# A nanobody against a Thermoproteus AsnC family regulator

The starting design is a 125-residue nanobody that sits across a helix and a neighbouring strand of its target, an AsnC family transcriptional regulator from an unclassified Thermoproteus. All structures here are computer models, and the effects on binding are predicted from them, not measured.

Target sequence: MELLILASHVGRDDRPLLSLAKMPQIKEVHECGGYIVAKARVESLADIRRVADVVRRCPGVLRVEILVRR

Starting nanobody: QVQLVESGGGSVQAGGSLRLSCAASGSISNVRELGWFRQAPGKEREGVAALSLSSGSTYYANSVKGRFTVSLDNAKNTVYLQMNSLKPEDTALYYCAAFAIDRGSEHHKAVTVYWGQGTQVTVSA

Numbering runs sequentially along each chain, not by an antibody scheme. The binder's CDR3 residues H107 to V111 follow the target's V29 to G33, forming backbone hydrogen bonds. The binder's R32, E33, F37, F99 and I101 meet the target helix spanning D14 to K22. Each mutant is compared with the working design, the best so far.

## Side chains around the target helix

What is the net effect on binding of Y59->E? The binder's Y59, in CDR2, has no lasting contact with the target.

Prediction: A net gain. E59 forms a salt bridge with the target's K22, while the binder's I101 slips off target L17. Placing an acid by that lysine probably explains the gain, and E59 joins the working design.

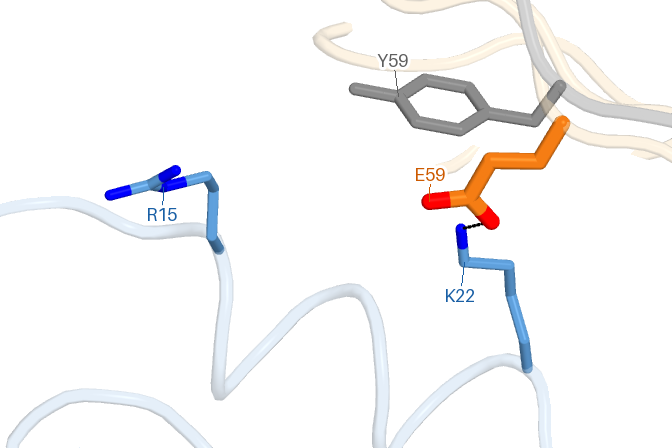
Y59->E near the target's R15 and K22, with the old side chain gray, the new one orange and target residues blue. These views use one predicted model apiece and draw its polar contacts as dashes; some don't hold up in repeat predictions, and the text doesn't count them.

Is binding increased, decreased or unchanged by R32->K/F99->L/K109->N? On the target, CDR1's R32 rests against L18 and CDR3's F99 against A21 and K22. The binder's K109 forms salt bridges with D14 and E31, plus a backbone hydrogen bond with E31.

Prediction: Greatly decreased, and the mutant is dropped. It settles into no reliable position on the target. Losing an aromatic ring and a bridging positive charge could both matter, but no single swap can be blamed.

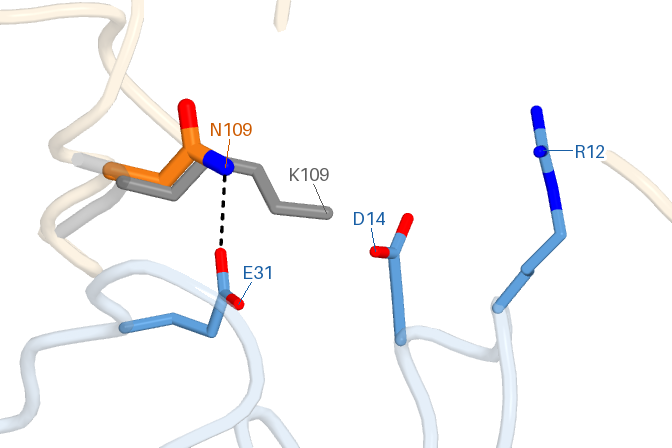
K109->N with the target's R12, D14 and E31.

How does E33->D change affinity? The binder's E33, in CDR1, lies against the target's L18 and pairs with its K22.

Prediction: It probably raises it. D33 forms salt bridges with both R15 and K22 of the target and packs against K22. The binder's A50 now touches that lysine too, while E59 lets go of it. The shorter acid seems better placed between the positive charges, and it is carried forward.

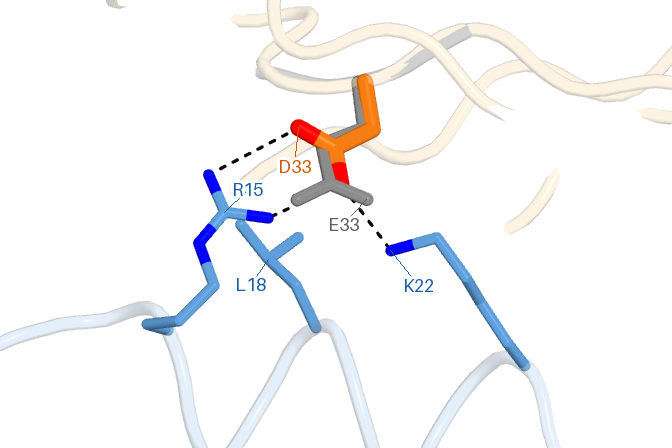
E33->D with the target's R15, L18 and K22.

## CDR1 and the base of CDR3

Would I regret ordering L34->M? The binder's L34, in CDR1, makes no consistent target contact.

Prediction: Not really; binding is about the same. M34 also stays clear of the target, so exchanging these similar hydrophobic residues probably leaves the interface alone. L34 stays.

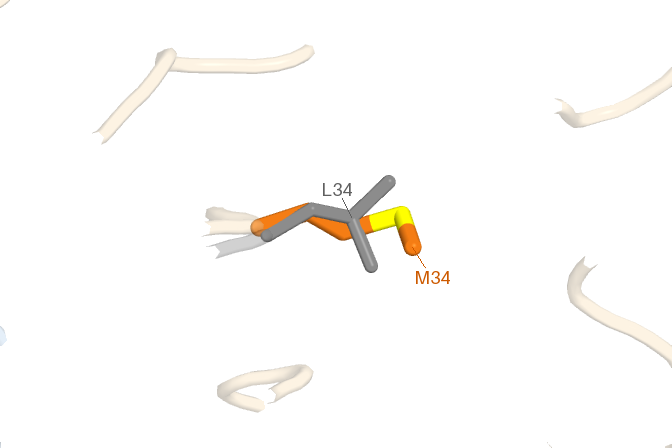
L34->M, with no target residue near enough to draw.

Is D33->Y beneficial, detrimental or neutral? The binder's D33 pairs with the target's R15 and K22.

Prediction: Strongly detrimental, so D33 stays. Tyrosine hydrogen-bonds to K22 and packs against it, but the salt bridges are gone. The binder's R32 leaves target L18, and A50 leaves K22. E59 recovers its bridge to K22, which apparently cannot make up for a bulky, uncharged residue at 33.

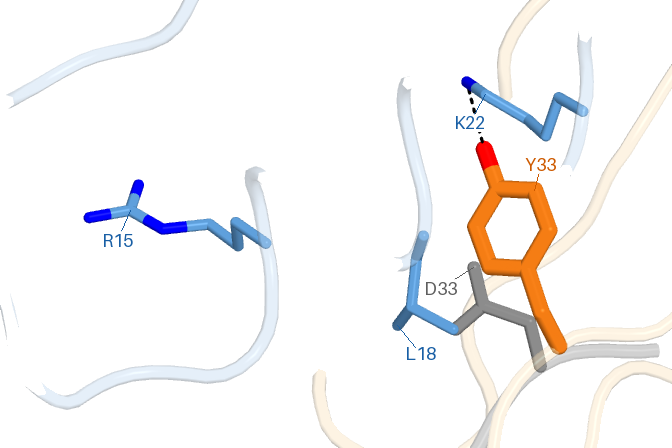
D33->Y with the target's R15, L18 and K22.

True or false: would V113->T cost some binding? The binder's V113, late in CDR3, only grazes the target's A21.

Prediction: False; binding is retained, without a clear gain. Threonine is similar in shape and brushes A21 just as lightly, probably too lightly for its hydroxyl to matter. The swap is not kept.

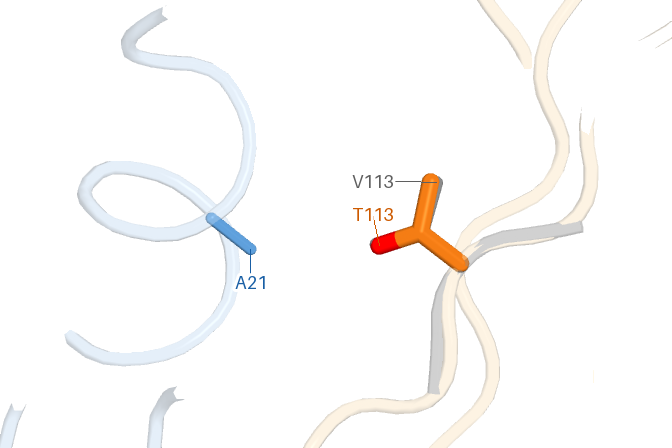
V113->T beside the target's A21.

What is the net effect of F99->I? The binder's F99 lies over the target's A21 and K22.

Prediction: A large net loss, and F99 stays. Isoleucine touches the target's L18 and K22 but not A21. Packing also disappears between binder A50 and target K22, binder K109 and target E31, and binder A110 and target H30. The broad ring may seat CDR3 in a way that a smaller, branched side chain cannot.

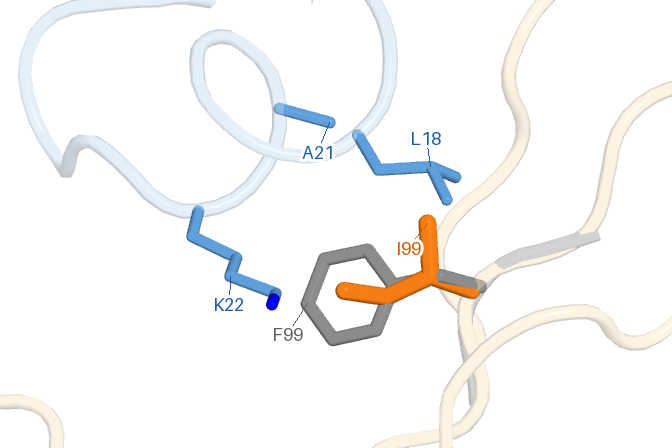
F99->I with the target's L18, A21 and K22.

Does D33->G leave binding increased, decreased or unchanged? It removes the binder side chain that bridges the target's R15 and K22.

Prediction: Sharply decreased, and the swap is rejected. The glycine keeps no hold on the target, though the binder's E59 again pairs with K22. Since tiny glycine and large tyrosine both fare badly, the missing negative charge is the likely common cause.

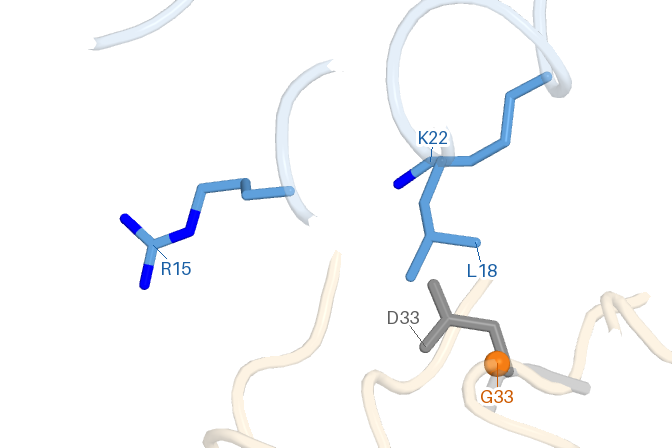
D33->G with the target's R15, L18 and K22.

## The CDR3 loop and the edges of the site

What does H108->D do to affinity? The binder's H108 hydrogen-bonds to the target's H30 and rests against its C32.

Prediction: It probably lowers it, so H108 remains. Aspartate loses the hydrogen bond and only skims the target's E31 and C32. It offers less surface than the ring, and its charge may be unwelcome near E31.

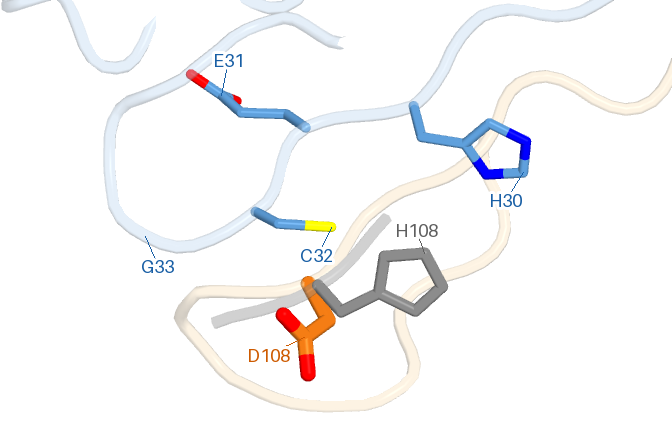
H108->D with the target's H30, E31, C32 and G33.

Is I28->L/A50->E/E59->I an order I would regret? The binder's I28 in CDR1 and E59 in CDR2 have no persistent target contact, while A50 in CDR2 touches the target's K22.

Prediction: Not really; binding barely changes, and none of the swaps is kept. E50 adds a salt bridge to K22, while L28 and I59 stay off the target. In the binder's framework, E44 gains a hydrogen bond to target Q25 and R45 meets target P24. These contacts do not explain the flat result, and the swaps could be offsetting one another.

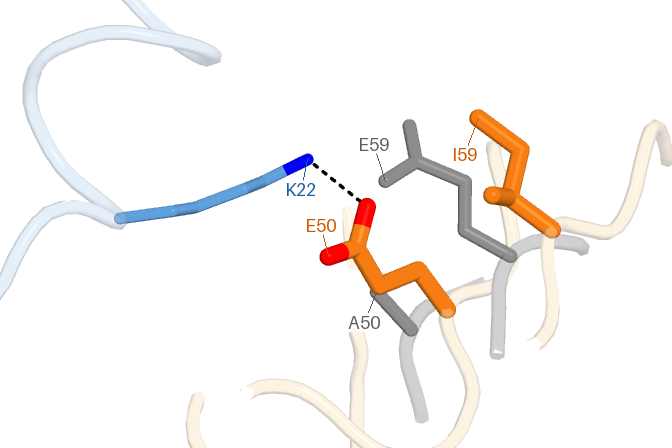
A50->E and E59->I with the target's K22.

Which label fits D102->I/G104->Y/T112->Q: beneficial, detrimental or neutral? All three binder positions are in CDR3, and none is in steady contact with the target.

Prediction: Beneficial, and all three enter the working design. The new residues make no lasting target contact either, so contacts do not explain the gain. A change in the loop's shape or flexibility is possible, but no one swap can take the credit.

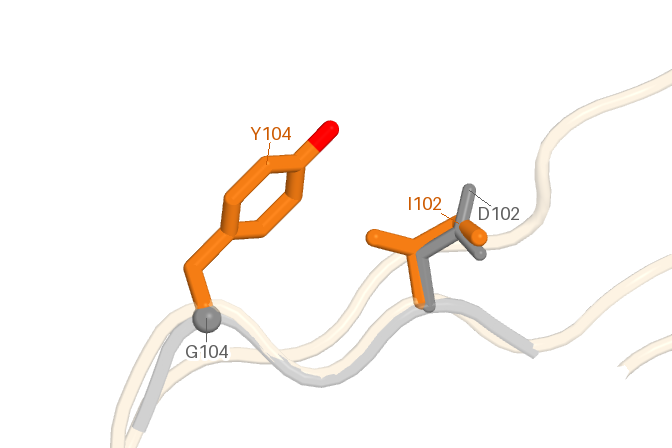
D102->I and G104->Y, with no target residue within drawing range.

Is it true that V113->T costs binding in this updated loop? The binder's V113 still just brushes the target's A21.

Prediction: False; binding holds about level. This time threonine has no regular target contact, which again suggests that the position contributes little. Valine stays.

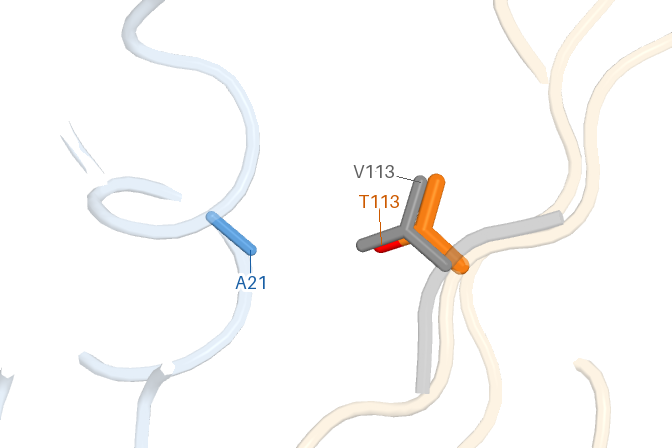
V113->T near the target's A21.

## The K22 patch and the strand edge

What net effect does D33->W have? The binder's D33 is still paired with the target's R15 and K22.

Prediction: A net loss, so D33 is retained. Tryptophan lies against the target's L18 and forms neither salt bridge. The binder's F37 and A50 come away from K22, while E59 pairs with it. The binder's E44 also moves away from the like-charged D47 of the target. As with tyrosine and glycine, the likeliest cause is the loss of the acid at 33.

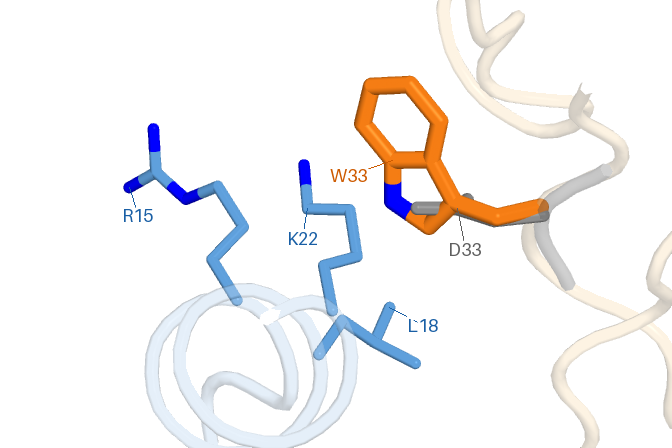
D33->W with the target's R15, L18 and K22.

Is binding increased, decreased or unchanged by A50->E alone? The binder's A50 sits against the target's K22.

Prediction: Essentially unchanged, and A50 stays. Glutamate keeps the packing and adds a salt bridge to K22, and binder E44 is no longer close to target D47. With the binder's D33 already pairing with that lysine, another acid may earn no more than it costs to pull it from water.

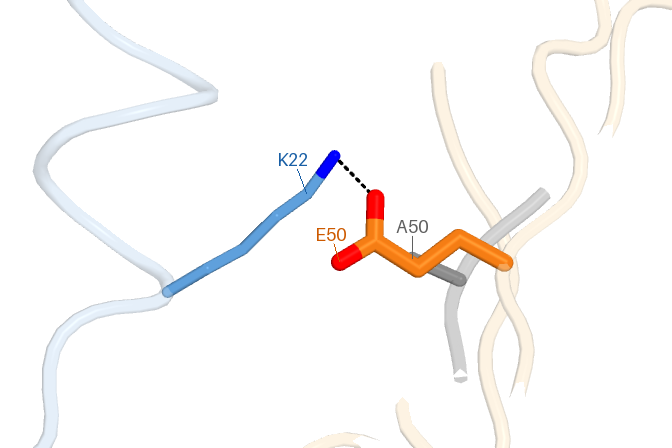
A50->E beside the target's K22.

How is affinity affected by A110->P? The binder's A110 rests on the target's H30, between K109 and V111, whose backbones hydrogen-bond to the target strand.

Prediction: It probably falls, and the swap is dropped. Proline still touches H30, the binder's H108 gains packing there, and binder E44 moves away from target D47. However, binder K109 loses touch with target L17, and binder V111 with target L18. Proline's rigid backbone may pull its neighbours off the helix.

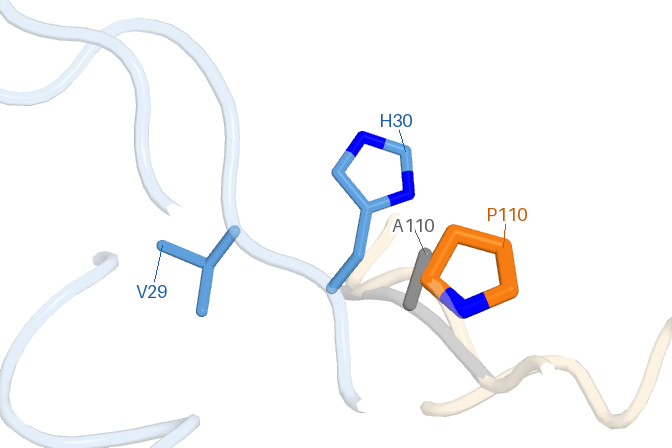
A110->P with the target's V29 and H30.

Would I regret ordering L34->M on the current working design? The binder's L34 still has no stable contact with the target.

Prediction: Not really; binding is again about the same. Methionine makes no lasting contact either, probably leaving the interface undisturbed, and L34 stays.

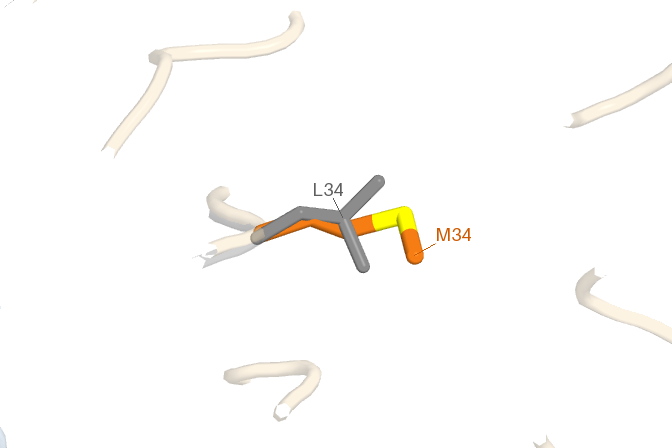
L34->M, with no target residue close enough to show.

## The whole interface

The best design carries E33->D/Y59->E/D102->I/G104->Y/T112->Q. It is predicted to bind far better than the start, with a confidently modelled interface.

Final nanobody: QVQLVESGGGSVQAGGSLRLSCAASGSISNVRDLGWFRQAPGKEREGVAALSLSSGSTEYANSVKGRFTVSLDNAKNTVYLQMNSLKPEDTALYYCAAFAIIRYSEHHKAVQVYWGQGTQVTVSA

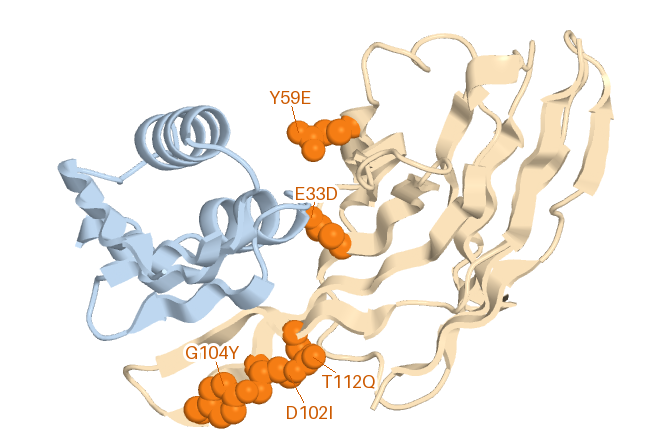
The final complex, with the target pale blue, the binder pale orange and side chains that differ from the start as orange spheres.

What does this target want from a binder? On the helix, the predictions favor an acid at binder position 33, preferably aspartate, reaching the target's R15 and K22. They also favor phenylalanine at 99, covering the target's A21 and K22. Around these, the binder's R32 pairs with target D14, F37 and A50 touch K22, and I101 rests on D14 and L18.

Along the strand, the predictions favor histidine over aspartate at binder position 108 and alanine over proline at 110. The binder's K109 bridges the target's D14 and E31, while V111 fits against L17, L18, A21 and V29. These roles suggest keeping a positive and a hydrophobic side chain there, although neither was changed alone. The backbone hydrogen bonds from binder positions 107, 109 and 111 complete the modelled grip.

The computed results argue against an uncharged residue at binder position 33, a smaller aliphatic one at 99, an acid at 108 and proline at 110. Conservative swaps at 34 and 113 make little predicted difference, as does an extra acid at 50 once D33 is in place. The combination of I102, Y104 and Q112 is favored, although contacts do not reveal why.